The target is an ATP-dependent transcriptional regulator containing adenylate cyclase related domains, from Nitrosococcus halophilus (possibly just one domain of it).

Target sequence: MEAALEDNHAAIILVAQVGAQREEVLARRNVATVLLHLGDWEAAKQQVEEGLALARDLGAKRFIAGFLHNLGSVLAASGQRLEGEACLQEAYGLICESL

Starting binder sequence: MEEVLKKLKELFNAYKEYDKLILENGGSPELFPIAIDAFNQLQIYFDMFDEAEETGDEELLKELEKYIDESMKEVKKLIKEIKS

Every structure and binding change described here is a computational prediction, not an observation.

Problem: What's the verdict on the binder mutation L23Y?

Solution: Neutral, with predicted binding about unchanged. In the binder's first helix, L23 rests against the target's E85 and L88 and makes a backbone hydrogen bond to R81. Tyrosine keeps E85 and L88, reaches A76 and G84, and trades that bond for one to the backbone of G72. The larger ring seems to fit without adding much, so the starting design remains the parent sequence.

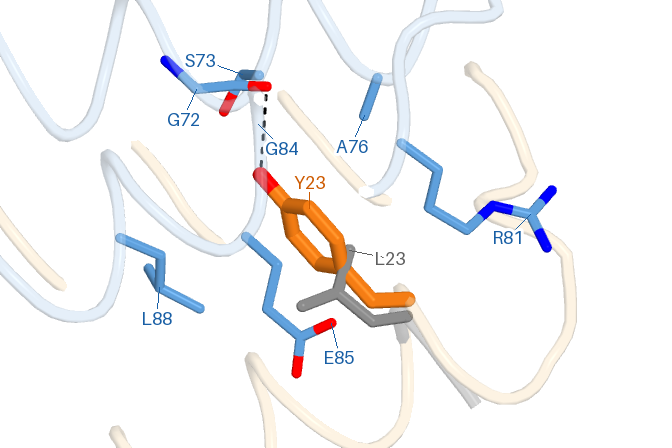
L23Y, with the old side chain in gray, the new one in orange and target residues including G72, A76, E85 and L88 in blue. Dashes in these pictures mark polar contacts in a single prediction; the text goes by what most predictions agree on, which may be fewer bonds.

Problem: Can I order I36T without worrying about losing binding?

Solution: Yes, binding is predicted to hold steady. I36, in the binder's second helix, lies against the target's L36 and S73. Threonine still touches L36 and hydrogen bonds to S73, which may make up for its smaller nonpolar surface. The mutation is not kept.

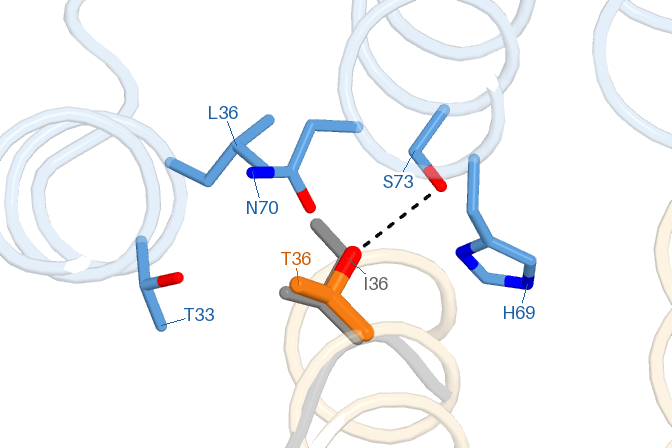
I36T near the target's T33, L36 and S73.

Problem: Identify the impact of F46Y on the binding strength of this binder.

Solution: Predicted binding strength is essentially unaffected. Either ring at this second-helix position meets the target's R62, I95 and L99, and the added hydroxyl finds no hydrogen-bonding partner on the target. The parent sequence keeps F46.

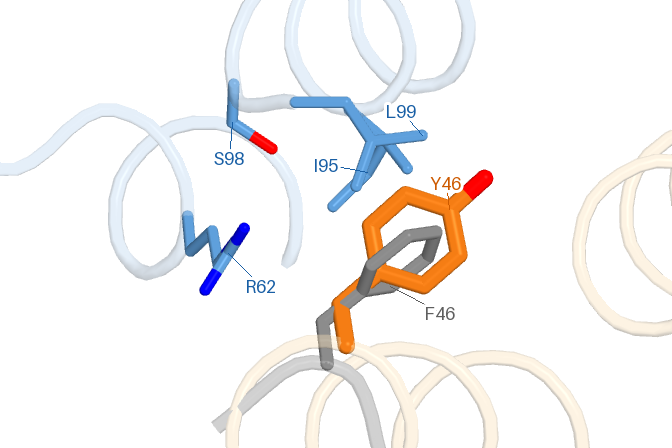
F46Y beside the target's R62, I95 and L99.

Problem: True or false: Q43P makes the binder a weaker binder of the target.

Solution: False; its predicted binding barely shifts. Q43, in the second helix, hydrogen bonds to the backbone of the target's R62, whereas proline only leans on that residue. The binder's Y15, L23 and F39 also give up some contact. Proline tends to strain a helix as well, so the lack of a penalty is unexplained. The mutant is set aside.

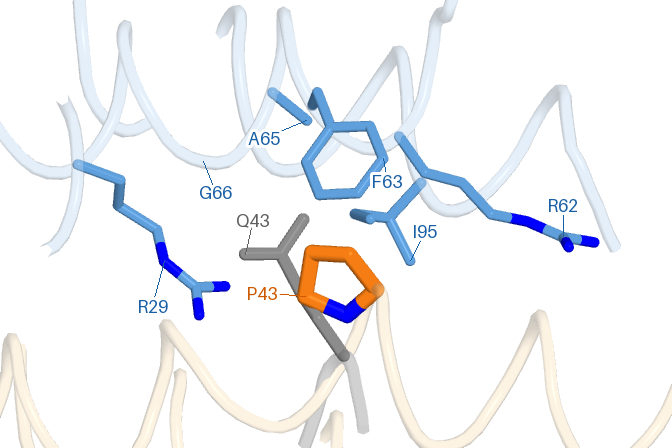
Q43P with the target's R29, R62 and A65.

Problem: Could L23I cost the binder some of its grip on the target?

Solution: No, the modelled grip stays much as before. Isoleucine keeps leucine's contacts with the target's E85 and L88 and touches R81 in place of the backbone hydrogen bond. This site appears to accept several hydrophobic shapes. L23 stays.

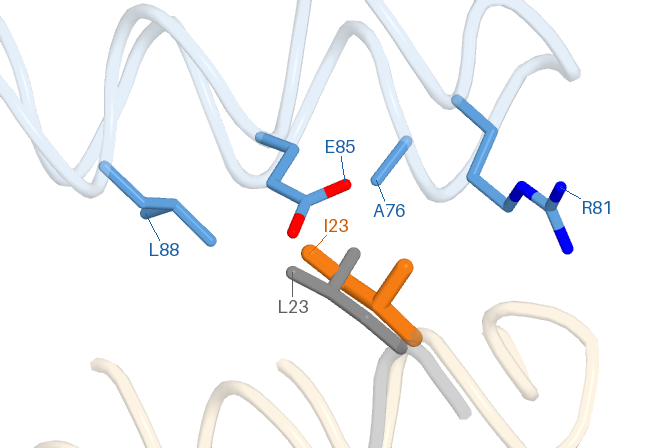
L23I among the target's R81, E85 and L88.

Problem: With the K16N variant, does the binder become less sticky toward the target?

Solution: No, it is predicted to be about equally sticky. K16, in the first helix, lies along the target's Y92, and the shorter, uncharged asparagine does the same. The positive charge seems to matter little here, and the parent sequence is unchanged.

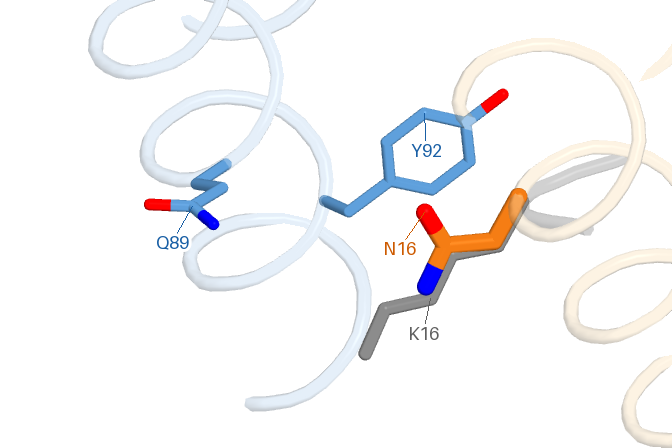
K16N next to the target's Q89 and Y92.

Problem: What's the verdict on E24Q?

Solution: Neutral, as computed binding hardly moves. E24, late in the first helix, only grazes the target's R81, and so does glutamine. With no salt bridge to break, removing the charge probably costs little. E24 is retained.

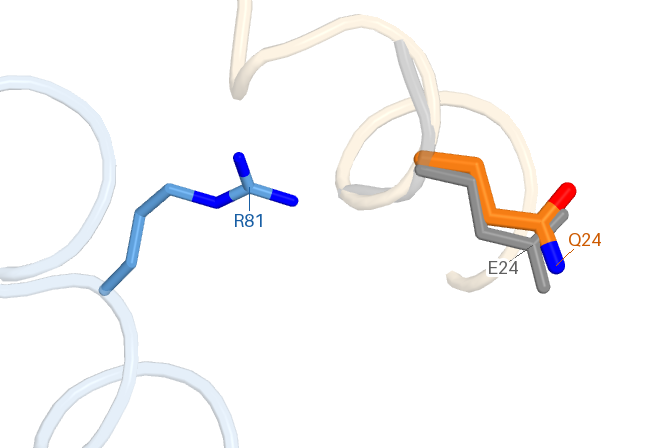
E24Q and the target's R81.

Problem: Can I order F46V without worrying about losing binding?

Solution: Yes, predicted binding improves by a large margin. Where phenylalanine presses on the target's R62, I95 and L99, valine only brushes I95, S98 and L99, and the binder's D50 loses its salt bridge to R62. The gains come in the first helix, where L8 and F12 now reach the target's L99 and Y15 settles against Y92. An aromatic ring at 46, whether phenylalanine or tyrosine, may hold that helix away from the target. This mutant becomes the parent sequence.

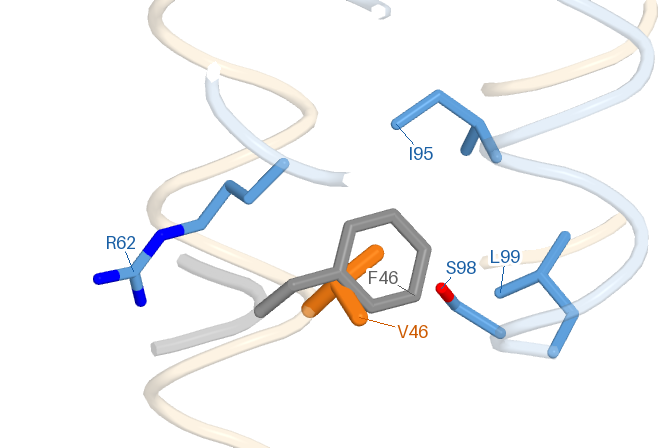
F46V beside the target's R62, I95, S98 and L99.

Problem: Identify the impact of F32S on the binding strength of this binder.

Solution: Predicted binding strength decreases. F32, early in the second helix, covers the target's S73, A76 and A77, while serine makes no lasting contact. The binder's L23 picks up A76, but that apparently cannot make up for uncovering a patch of small, largely nonpolar residues. The mutation is dropped.

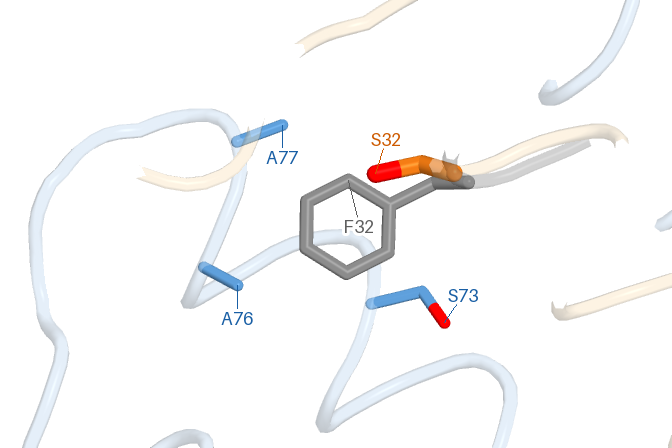
F32S facing the target's S73, A76 and A77.

Problem: True or false: F32I makes the binder a weaker binder of the target.

Solution: False, it is predicted to become a stronger binder. Isoleucine keeps the contact with the target's S73 but exchanges A76 and A77 for the larger hydrophobic L36 and W41. The binder's P29 takes over A77, and its I36 shifts from S73 to T33. Taken with the serine mutant, this suggests that the site needs a nonpolar group and that a branched one fits better than a flat ring. F32I joins F46V in the parent sequence.

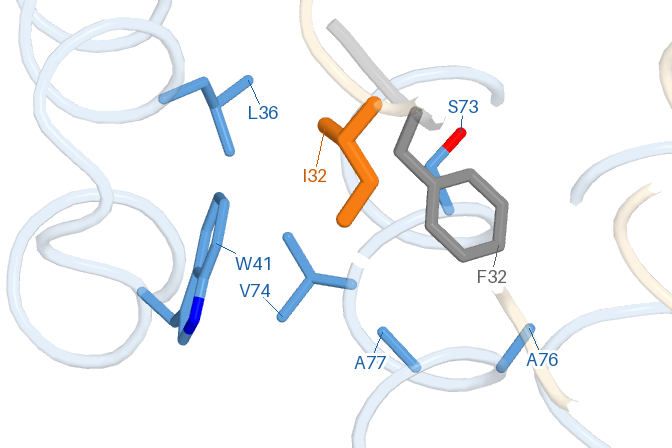
F32I with the target's L36, W41, S73 and A77.

Problem: Could L23I+Q43N cost the binder some of its grip on the target?

Solution: Yes, the predicted grip loosens. I23 keeps leucine's contacts with the target's E85 and L88 and adds R81. In this parent sequence, Q43 hydrogen bonds to the target's R29 and the backbone of R62 and touches I95; the shorter asparagine has only a backbone hydrogen bond with R62. The binder's P29, I32 and I36 also lose contacts. Since L23I alone was neutral in the starting design, Q43N is the likelier cause, though it is not tested alone. Neither is kept.

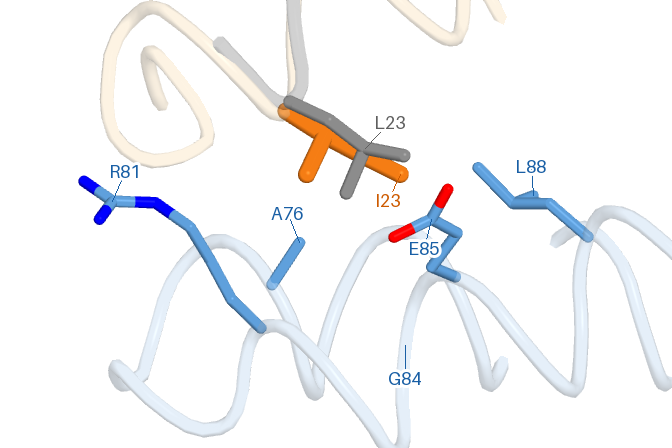
L23I, from L23I+Q43N, near the target's R81, E85 and L88.

Problem: With the K20L+Q43E variant, does the binder become less sticky toward the target?

Solution: No, it is predicted to become stickier. K20, in the first helix, has no stable contact, whereas leucine rests against the target's E85. E43 gives up glutamine's contacts with R62 and I95 but turns the hydrogen bond to R29 into a salt bridge. The binder's L5, K9 and K16 gain contacts with the target's L99, C96 and Q89, respectively, while its F12, L23 and P29 lose some. Both the charge pairing and the added nonpolar contact could help, and their shares cannot be separated. Both mutations enter the parent sequence.

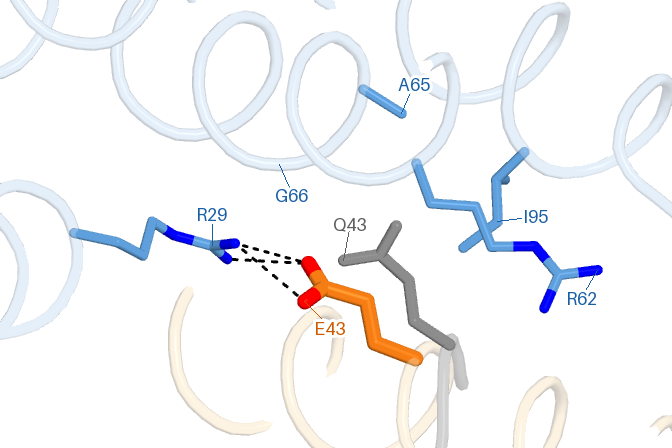
Q43E, from K20L+Q43E, with the target's R29, R62 and I95.

Problem: What's the verdict on F49L?

Solution: Neutral, with binding predicted to stay level. Phenylalanine and leucine alike only skim the target's L99 from this spot in the second helix, which is probably too peripheral to matter much. The binder's F39 loses touch with the target's A91 at no evident cost. F49 stays.

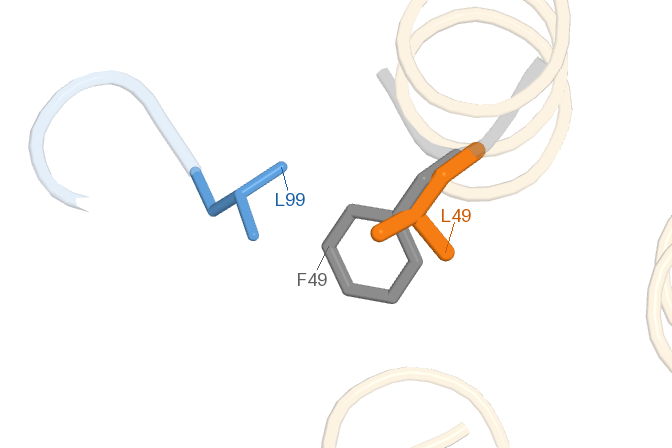
F49L near the target's L99.

Problem: Can I order V46L without worrying about losing binding?

Solution: Yes, the prediction is that binding holds. In the current parent sequence V46 sits against the target's R62, I95 and L99, and leucine does likewise. The binder's F12 regains Y92, while L8 slips off L99 and both K9 and F12 leave C96. The position seems to accept either aliphatic side chain, which points to the ring as the earlier obstacle. V46 is retained.

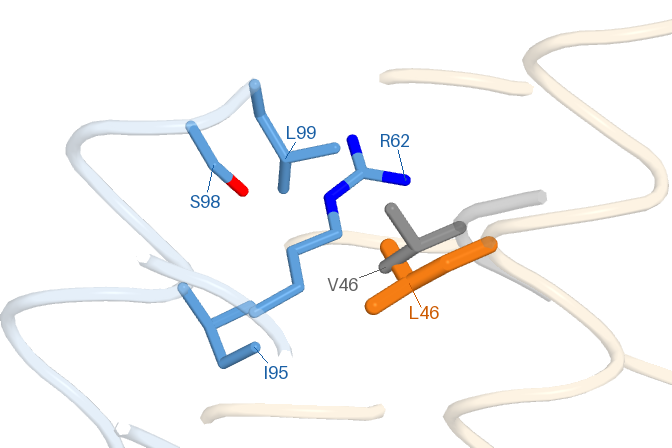
V46L beside the target's R62, I95 and L99.

Problem: Identify the impact of E24N+F39I on the binding strength of this binder.

Solution: Predicted binding strength falls sharply. N24, like E24, hardly reaches the target's R81. F39, in the second helix, nestles among the target's A65, G66, H69, A91, Y92 and I95, and isoleucine holds on to only H69 and Y92. The binder's K9 and F12 also lose C96, and F12 loses L99. An underfilled pocket at 39 is the probable cause, given that E24Q was harmless, but the pair does not prove it. Both mutations are discarded.

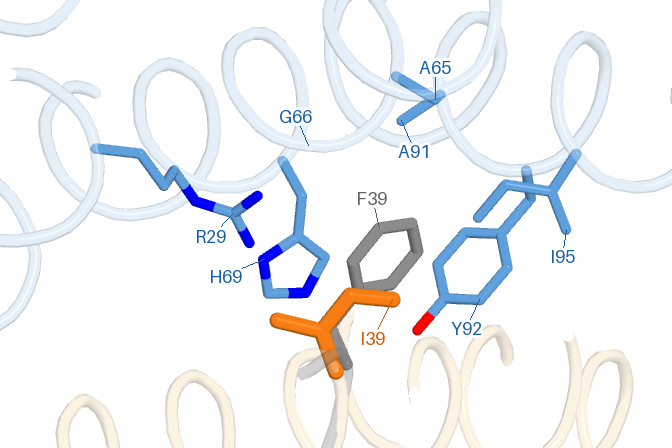
F39I, from E24N+F39I, among the target's A65, G66, H69, A91, Y92 and I95.

Problem: True or false: K9I makes the binder a weaker binder of the target.

Solution: False; predicted binding is about the same. The long side chain of K9, in the first helix, lies against the target's C96 and L99, while isoleucine only just reaches L99. The binder's L23 regains the target's L88, which may offset the loss. K9 stays.

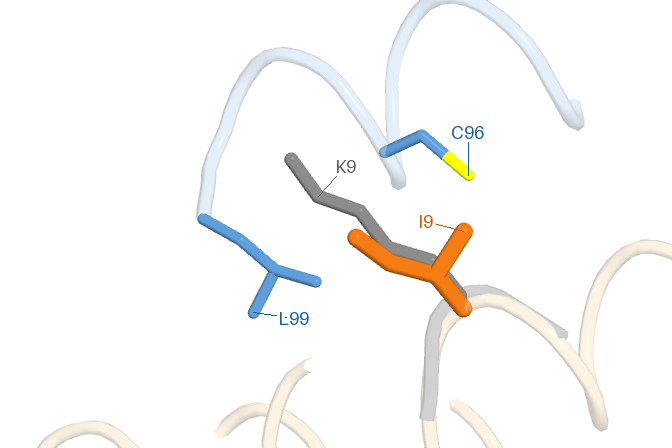
K9I next to the target's C96 and L99.

Problem: Could E24D cost the binder some of its grip on the target?

Solution: No, the computed grip stays as before. Aspartate forms a salt bridge with the target's R81, which glutamate scarcely touches. Charge pairs at an exposed edge compete with water, which may be why this one brings no clear gain. The parent sequence is unchanged.

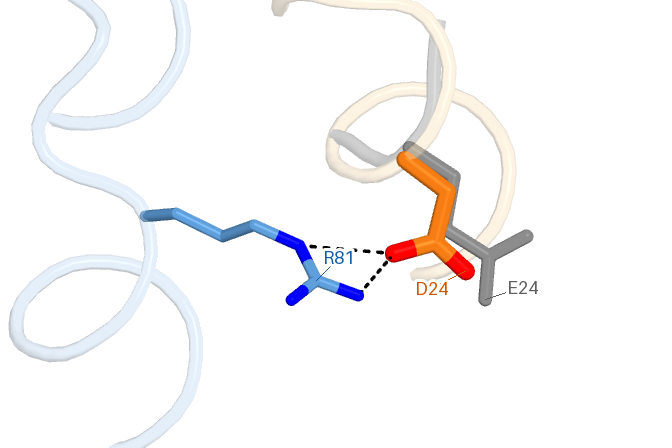
E24D and the target's R81.

The best design carries K20L+F32I+Q43E+F46V. It is predicted to bind far better than the starting design, and its interface is modelled with confidence.

Final binder sequence: MEEVLKKLKELFNAYKEYDLLILENGGSPELIPIAIDAFNQLEIYVDMFDEAEETGDEELLKELEKYIDESMKEVKKLIKEIKS

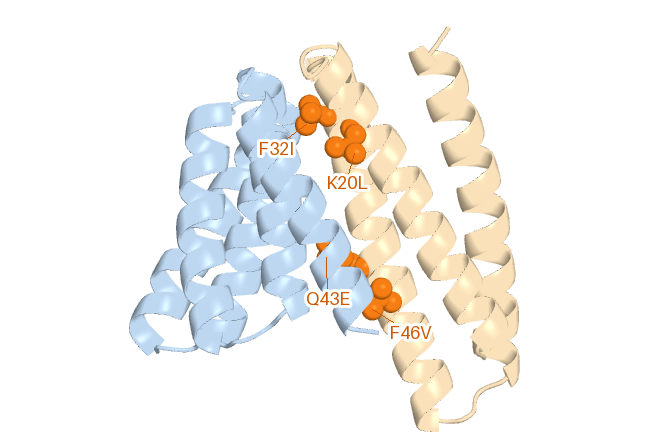
The final complex, with the target in pale blue, the binder in pale orange and the side chains that differ from the start as orange spheres.

Against this target, the predictions favor hydrophobic side chains matched in shape to each site. The binder's F39 fills the pocket lined by the target's A65, G66, H69, A91, Y92 and I95, and is probably best left as a large ring. Position 32 does best with isoleucine against the target's W41 and S73. Position 46 prefers valine or leucine beside R62, I95 and L99, while the binder's L5, L8 and F12 gather around that same L99.

Polar contacts surround this core. The binder's D19 hydrogen bonds to the target's H69 and Y92, D37 to H37 and N40 to R29, and D47 and D50 form salt bridges with R62, though none of these binder positions is mutated. Glutamate at 43, facing the target's R29, and leucine at 20, against E85, are favored as a pair. Binder positions 9, 16, 23, 24, 36 and 49 tolerate the single mutations tried without a clear gain.

The predictions argue against an aromatic ring at 46 and a small polar residue at 32. Less certainly, because these changes come only in pairs, they also discourage shrinking F39 to isoleucine or shortening Q43 to asparagine.